# An antibody interface with a MADF domain-containing protein

The target was a MADF domain-containing protein from Trachymyrmex cornetzi: MEKEEEFDYSNTYDASPDDLELIKLVRSNPGLWNNSLKIYNKIEEKNLVWSMIGQNLSTPLSGLDAQKKFSNLRSTFGRLYKKVVQSQPKSGSAGNHPVYIPSWPLYNELLFLKDAIKPRK

The starting antibody Fv, numbered sequentially along each chain, was: VH: QVQLQQSGAEVKKPGSSVKVSCKASGGTFSNYAISWVRQAPGQGLEWMGGIIPLFGTTNYAQKFQGRVTITADESTSTAYMELSSLRSEDTAVYYCAQRDAYSTYFEYWGKGTLVTVSS VL: SYVLTQPPSASGTPGQRVAISCSGSNSNIRGMILHWYQQLPGAAPKLLIYSFGLRASGVPDRFSGSNSGTSASLAISRLQSEDEADYYCAATDIRTDRTVFGGGTKVTVL

Backbone model:
């Protein structure tokens, strides 16, 4: 098979242990990202969870700073995920199209968000 | 409103094995994880391990590694825990508990299965 | 191996406040997500507090939880006779997805 893969070397991001730890804490609290859960729409309860996550990081953050840091990671994931989706072959196509593979080490750790992130049209 | 139904009490001899079942019913929850927690008489809760079929993962507490096997049959919504090489210290109530695949808290609990190991 | 330590007992009279600590090995609960369970006499455990401080469905607001990075705490304000039970903290390591329970605290209402 003569498939070409596109590697995005221009989007190399650091994958700090603190970022991975934050992602895992958020992933384990689905009320912060799963809009099917009651807590998702309860701002005060979500702020409590953010504060507790922040306090529980190896390098502690305020709830606001933890939320802000995760928001940036989610934005980066969303931009990369859109590139992945847009690189997929269309139905009925038999051509060799480059498939985008993100180089960002945290990309796979954020895949739990894919159903909560709407691609731009 | 998941309900967890566990198999009935068992009396076993040392050196044998036991297999306890846990059937989930009553909910529309399609995405589950099952853990097993035991409680010896007069003692606290002890996590043994769990299974997350969505991720294809099984995880065991170090104390039980090599003696416990946890499996699930998704077609019947039933999880199983098998404990081998039974000793008198394995006399306990064995609970199954259910959580969402991503969360870590056990929202639903079975009523427990008493396993008595005696000669 | 990782251990959660709770006091074996706590007591109070009706209307008082009781607090239960839960400390991790090496005074550390960072990288863990911690929950509280209530076990009434003869019953299965029931989820009480999740993610350190969120109340499970049906749990009165006199139950509260908090954390400090070295320990977690469960507080029962306006203590009532029906609060007489065993209380367990449980922590799940976000790296390994392994759970450990504390030894439990028997709360007695005098």
């Amino acid at each position: 098979m003569e498939k070409e893969e596109e590697f995005d070397y221009s989007n190399t991001y650091d994958a700090s242990p603190d970022d991975l730890e934050l992602i895992k804490l958020v992933r384990s609290n689905p009320g912060l990202w799963n809009n099917s859960l009651k807590i998702y729409n309860k701002i005060e309860e979500k702020n409590l969870v953010w504060s507790m996550i922040g306090q529980n990081l190896s390098t502690p953050l305020s709830g606001l700073d933890a939320q802000k840091k995760f928001s940036n990671l989610r934005s980066t994931f969303g931009r990369l995920y859109k590139k992945v989706v847009q690189s997929q072959p269309k139905s009925g196509s038999a051509g060799n199209h480059p498939v985008y593979i993100p180089s960002w080490p945290l990309y796979n750790e954020l895949l739990f968000l894919k159903d909560a992130i709407k691609p731009r049209k | 409103q998941v309900q967890l139904q566990q198999s009935g009490a068992e009396v076993k001899k040392p050196g044998s094995s036991v297999k306890v079942s846990c059937k989930a019913s009553g909910g529309t929850f399609s995405n589950y994880a099952i853990s097993w927690v035991r409680q010896a008489p007069g003692q606290g809760l002890e996590w043994m391990g769990g299974i997350i079929p969505l991720f294809g993962t099984t995880n065991y507490a170090q104390k039980f590694q090599g003696r416990v096997t946890i499996t699930a049959d998704e077609s019947t919504s039933t999880a199983y825990m098998e404990l081998s090489s039974l000793r008198s210290e394995d006399t306990a109530v064995y609970y199954c508990a259910q959580r969402d695949a991503y969360s870590t808290y056990f929202e639903y609990w079975g009523k427990g299965t008493l396993v008595t190991v005696s000669s | 191996s990782y251990v959660l330590t709770q006091p074996p007992s706590a007591s109070g009279t009706p209307g008082q406040r009781v607090a239960i600590s839960c400390s991790g090995s090496n005074s550390n609960i960072r990288g863990m997500i911690l929950h509280w369970y209530q076990q009434l006499p003869g019953a299965a455990p029931k989820l009480l507090i999740y993610s350190f401080g969120l109340r499970a469905s049906g749990v009165p607001d006199r139950f509260s939880g908090s954390n400090s990075g070295t320990s977690a705490s469960l507080a029962i304000s306006r203590l009532q006779s029906e609060d007489e039970a065993d209380y367990y903290c449980a922590a799940t390591d976000i790296r390994t997805d392994r759970t450990v329970f504390g030894g439990g605290t028997k709360v007695t209402v005098l």

Nothing was measured in a laboratory; every structure was computed, and every outcome rests on a predicted assessment of the interface.

## The light-chain loops

The first variant was light I33R/Y50I/R95I. I33, in CDR-L1, had packed against target L25 and S28, while framework Y50 grazed target I39 and CDR-L3 R95 grazed target K24. The variant scored far below the starting design. It could not be placed reliably on the target. A long, charged arginine may have suited the surface at L25 poorly, but the replacements were not tested separately.

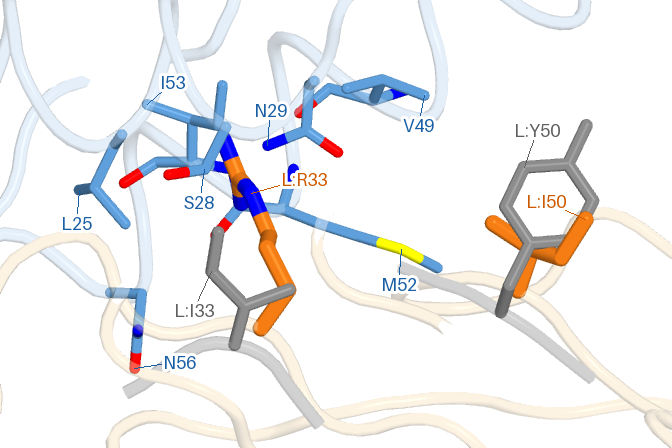
Light I33R/Y50I laid onto the earlier pose near target L25, S28 and N29, with old side chains in gray, new ones in orange and target residues in blue. Dashes in these pictures mark polar contacts in a single prediction; the text follows the consensus of the predictions, so the two can differ.

In light R30L/S51T/F52G, the original R30 had hydrogen-bonded to the backbone of target Q55 and L57 and rested against N56. In CDR-L2, S51 had hydrogen-bonded to target N29, and F52 had covered target M52 and N56. The calculation disfavored this combination. L30 lay against target S58 and T51 against V49, without the former hydrogen bonds, and G52 scarcely reached M52. Light I33 and L54 also lost contacts. Giving up both polar bonds and an aromatic surface probably contributed.

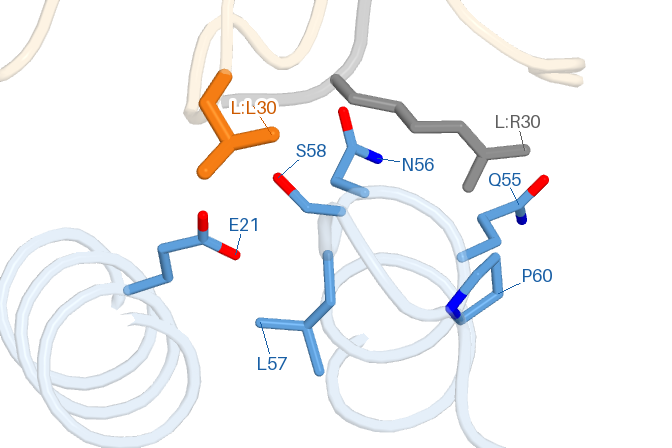
Light R30L beside target Q55, N56, L57 and S58.

Light I29L altered a CDR-L1 residue whose backbone had hydrogen-bonded to target N56. It came out ahead in the prediction and became the best design so far. L29 only brushed N56 and lacked that bond, so its contacts did not explain the gain. Moving the side-chain branch away from the backbone may have let the loop settle differently.

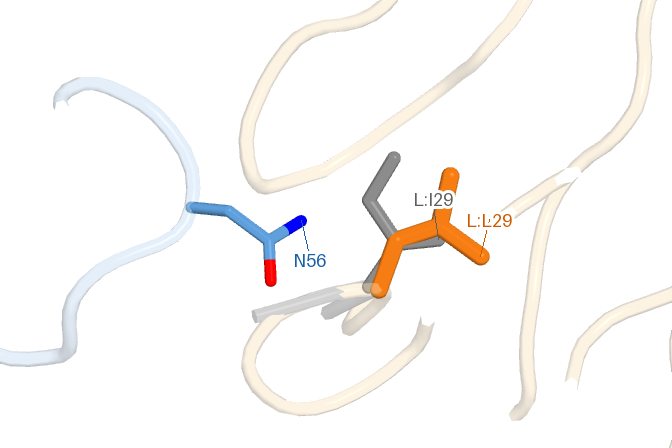
Light I29L next to target N56.

## The heavy-chain loops and the rim of the site

Heavy Y102W/S103R was combined with light I94W. In CDR-H3, Y102 had nestled against target R27, W33 and F112, and S103 against P30; light I94, in CDR-L3, had met target K24 and L25. The calculation strongly disfavored the variant, and no dependable pose emerged. Every replacement added bulk at an existing contact, which made crowding a plausible cause.

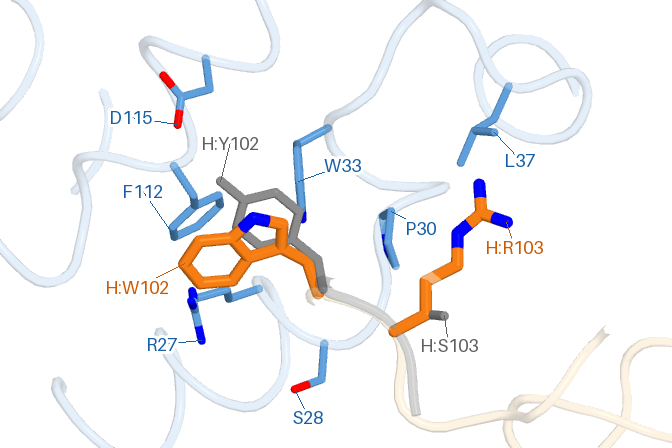
Heavy Y102W/S103R laid onto the earlier pose, near target R27, P30, W33 and F112.

Another variant joined heavy L54I with light L29I/M32A. Heavy L54, in CDR-H2, had no persistent contact with the target, and light L29 and M32 only skimmed target N56. This variant came out far behind the best design so far. Light I29 still skimmed N56 and the backbone of A32 hydrogen-bonded to it, but light I33 lost its packing against target S28. Undoing the earlier gain at position 29 probably contributed, and the small alanine may have supported the loop less well.

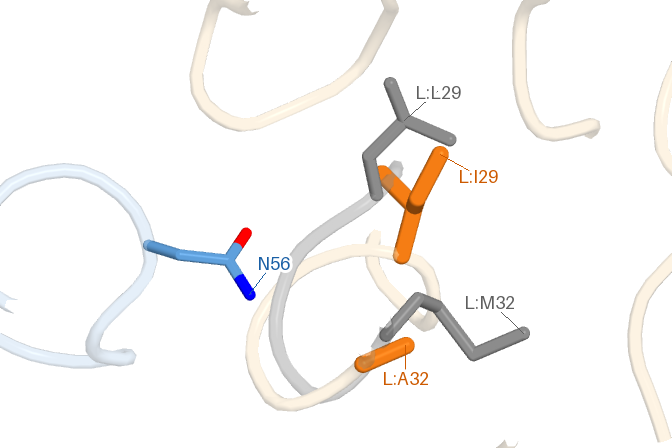
Light M32A/L29I beside target N56.

Heavy L54I was then tried alone, at the same position outside the contact surface. It scored level with the best design so far and was not kept. Isoleucine made no lasting contact either, which suggested that the preceding loss arose from the light-chain replacements.

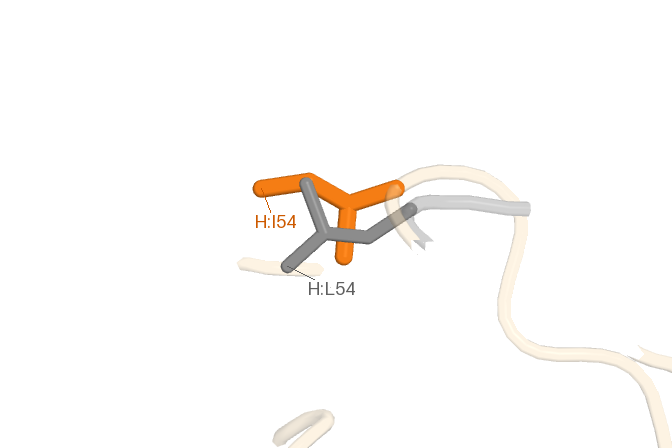
Heavy L54I, with no target residue close enough to be drawn.

## The aromatic contacts

Heavy Y102H came with light S51M/F52Y. The tyrosine had lain against target R27, W33 and F112, the serine had hydrogen-bonded to N29, and the phenylalanine had covered M52 and N56. The result scored far below the best design so far. H102 retained R27 and W33 but lost F112. M51 exchanged the hydrogen bond for packing on N29, I39 and V49, while Y52 kept the old partners. The smaller heavy-chain ring and the missing bond to N29 were both plausible costs.

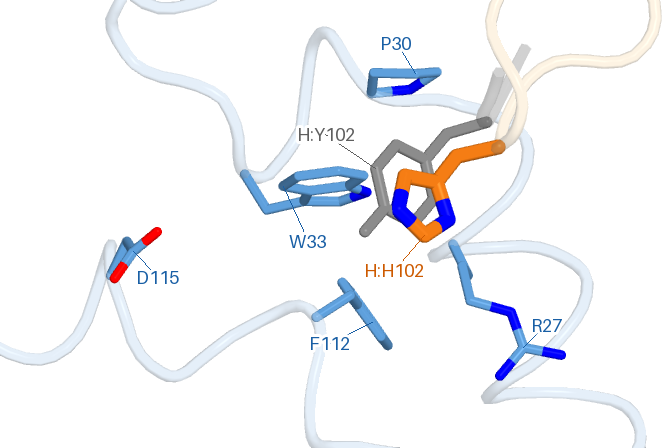
Heavy Y102H among target R27, W33 and F112.

Light L29F/F52Y/L54F changed the slight contact of L29 with target N56, the packing of F52 on target M52 and N56, and that of L54, in CDR-L2, on target I39, E45 and V49. It came out behind in the prediction. F29 and F54 kept their predecessors' partners, and Y52 packed on V49 and M52 and hydrogen-bonded to N56. Light N67 gained contact with M52, while light R30 stopped packing on N56. The larger side chains may have disturbed the loops, though the contacts offered no clear explanation.

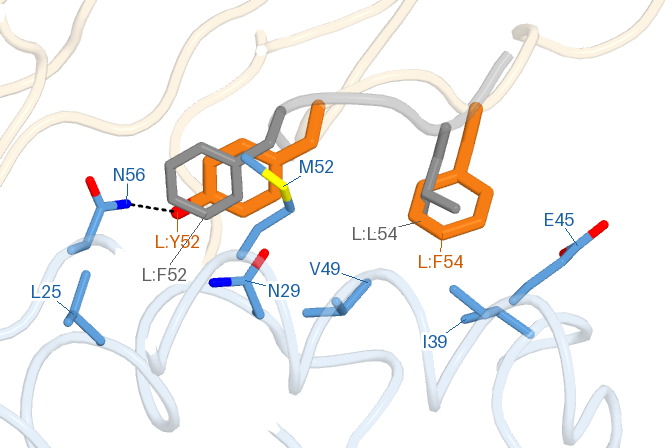
Light F52Y/L54F near target I39, E45, V49, M52 and N56.

Heavy N31Q/Y102F was paired with light F52S. N31, in CDR-H1, had no stable target contact, whereas Y102 occupied the target's R27, W33 and F112 patch and F52 covered its M52 and N56. The calculation disfavored this variant by a wide margin. Q31 stayed uninvolved and F102 kept the tyrosine's packing, but S52 hardly reached M52, and light I33 lost target S28. As with glycine at light 52, removing the ring probably hurt, although the missing hydroxyl at heavy 102 could also have mattered.

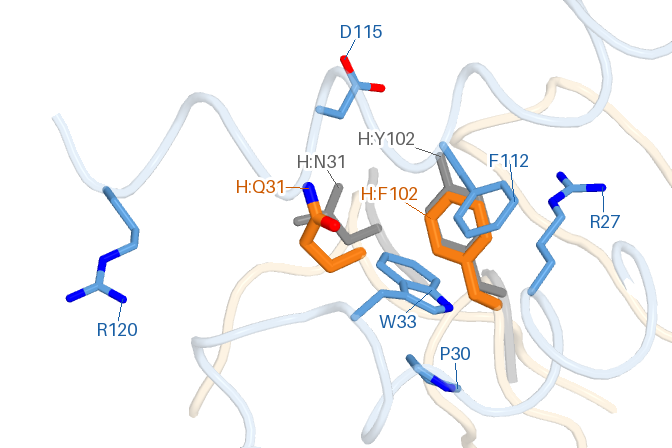
Heavy Y102F/N31Q, with target R27, W33, F112 and D115.

Heavy Y102F/T104Y and light L29R followed. Y102 had packed on the same target patch, while its CDR-H3 neighbor T104 grazed target S28 and light L29 grazed target N56. The variant fell far behind in the prediction, with no reliable pose to inspect. Since F102 had held its packing in the previous variant, the bulky Y104 or charged R29 may have unsettled the complex.

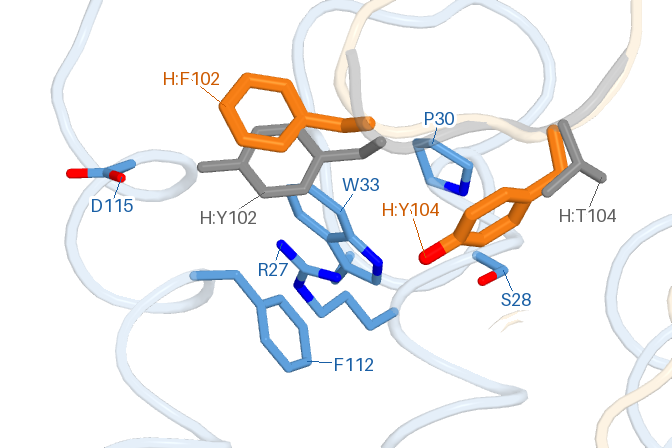
Heavy Y102F/T104Y laid onto the earlier pose, near target R27, S28, W33 and F112.

## The surface around target S28 and P30

In light M32F/I33V/D93N, M32 had brushed target N56, I33 had packed against target L25 and S28, and D93, in CDR-L3, had no regular target partner. The calculation favored the variant, and all three replacements were carried forward in the new best design so far. F32 lightly touched L25 and N56, V33 lightly touched L25, S28 and N29, and N93 remained out of contact. These faint contacts did not account for the gain. A redistribution of bulk within CDR-L1 or the removal of a negative charge might have helped, but neither was isolated.

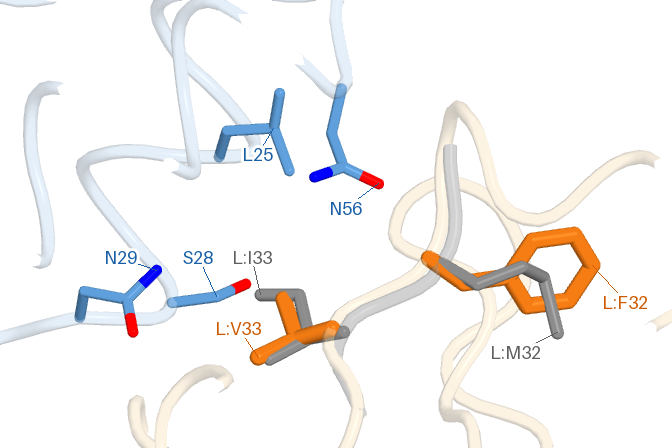
Light I33V/M32F near target L25, S28, N29 and N56.

Heavy S103H accompanied light R30H/S51Y. S103 had rested on target P30, R30 had packed on target N56 and L57 and bonded to the backbone of Q55 and L57, and S51 had bonded to target N29. This combination scored far below the best design so far. The pose shifted, with H103 and Y51 both hydrogen-bonding to target S28, and H30 keeping the Q55 bond while packing on S58 and P60. Light R95 gained salt bridges to target D18 and E21, but heavy Y102 lost W33 and light L54 lost I39 and E45. Rings in place of small serines may have displaced the antibody, at a cost the new polar contacts did not repay.

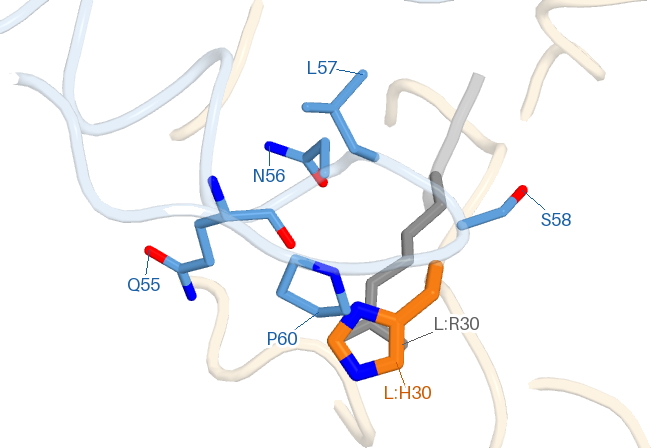
Light R30H beside target Q55, L57, S58 and P60.

Heavy S103G removed the small side chain that lay against target P30. On its own, it was disfavored by the calculation. Glycine made only glancing contact with S28 and P30. Serine probably supplied a close fit, and glycine may also have loosened CDR-H3.

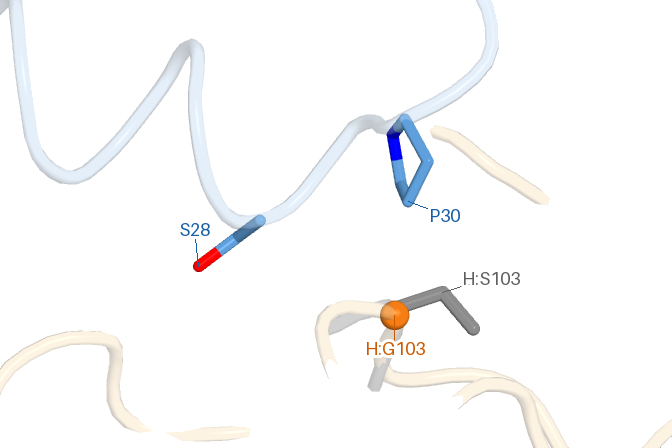
Heavy S103G near target S28 and P30.

Heavy L54I was tried again on the updated design, where the leucine still had no steady partner. The prediction was essentially unchanged, and the replacement was not retained. Isoleucine likewise stayed clear of the target, consistent with a position outside the interface.

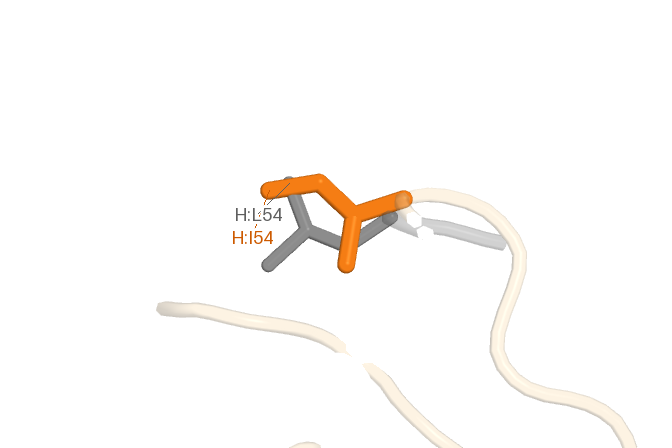
Heavy L54I, with no target residue within drawing range.

## The patches at target W33 and V49

Heavy Y102R was combined with light F52H/L54N. By this stage Y102 hydrogen-bonded to target D115 as well as packing on R27, W33 and F112. F52 covered target M52 and N56, and light L54 met target I39, E45 and V49. The variant came out far behind in the prediction. R102 kept only R27, H52 retained its partners, and N54 traded its packing for a hydrogen bond to target N29. Heavy S103 lost P30, and light R30 and S51 lost their bonds to L57 and N29, despite some new contacts nearby. Polar side chains probably served the two largely hydrophobic patches poorly.

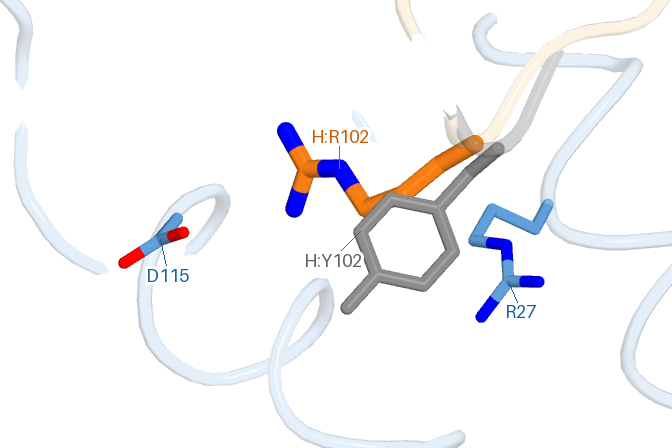
Heavy Y102R near target R27 and D115, with the old binder laid onto the new pose.

Light L54P replaced only the leucine that spanned target I39, E45 and V49. It scored below the best design so far. Proline packed on target L48 and V49, leaving I39 to light Y50, and heavy Y102 gained P30. The backbone hydrogen bond from light G31 to target N56 disappeared as one from light L29 formed. Proline's shorter reach and constrained backbone probably fitted this site less well.

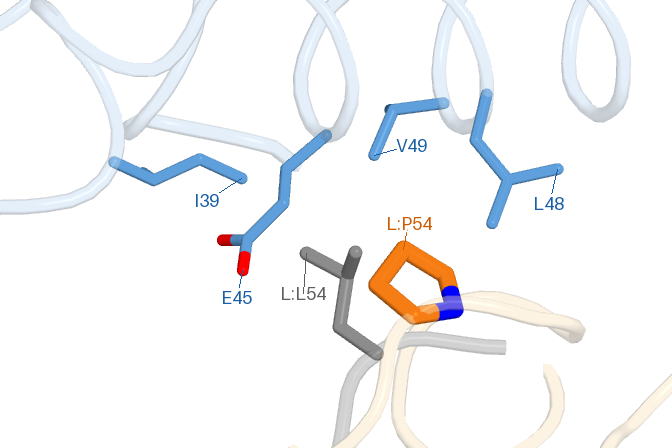
Light L54P among target I39, E45, L48 and V49.

## The interface as a whole

The best design overall carried light I29L/M32F/I33V/D93N and scored far above the start, with a confidently predicted interface.

Its sequence was: VH: QVQLQQSGAEVKKPGSSVKVSCKASGGTFSNYAISWVRQAPGQGLEWMGGIIPLFGTTNYAQKFQGRVTITADESTSTAYMELSSLRSEDTAVYYCAQRDAYSTYFEYWGKGTLVTVSS VL: SYVLTQPPSASGTPGQRVAISCSGSNSNLRGFVLHWYQQLPGAAPKLLIYSFGLRASGVPDRFSGSNSGTSASLAISRLQSEDEADYYCAATNIRTDRTVFGGGTKVTVL

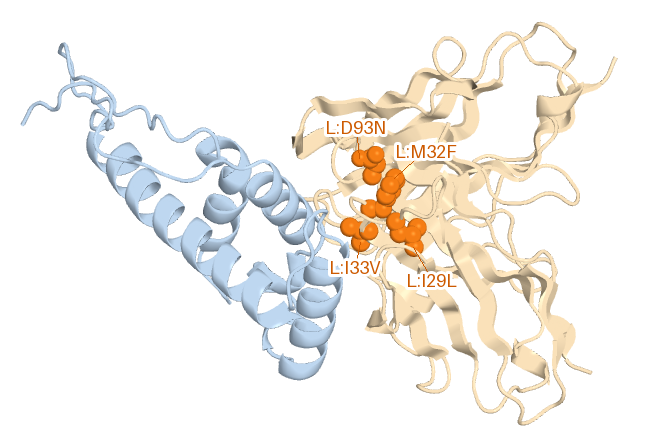
The final complex, with the target in pale blue, the binder in pale orange and side chains differing from the start as orange spheres.

The predictions favored tyrosine at heavy 102, with its ring against target R27, W33 and F112 and a hydrogen bond to D115, beside a small serine at heavy 103 against P30. On the light chain they favored phenylalanine at 52 over target M52 and N56, leucine at 54 against I39, E45 and V49, and isoleucine at 94 against K24 and L25. Polar recognition came from light R30 bonding to the backbone of Q55 and L57, light S51 bonding to N29, and the light G31 backbone and N67 bonding to N56. Among these positions, only heavy 103 and light 54 were tested singly, so the other preferences were less certain.

The gains came from uncharged replacements at the margins of these contacts, mostly in CDR-L1. The predictions favored refining that loop while avoiding larger side chains at the two serines, loss of the ring at light 52, and polar substitutes on the hydrophobic patches.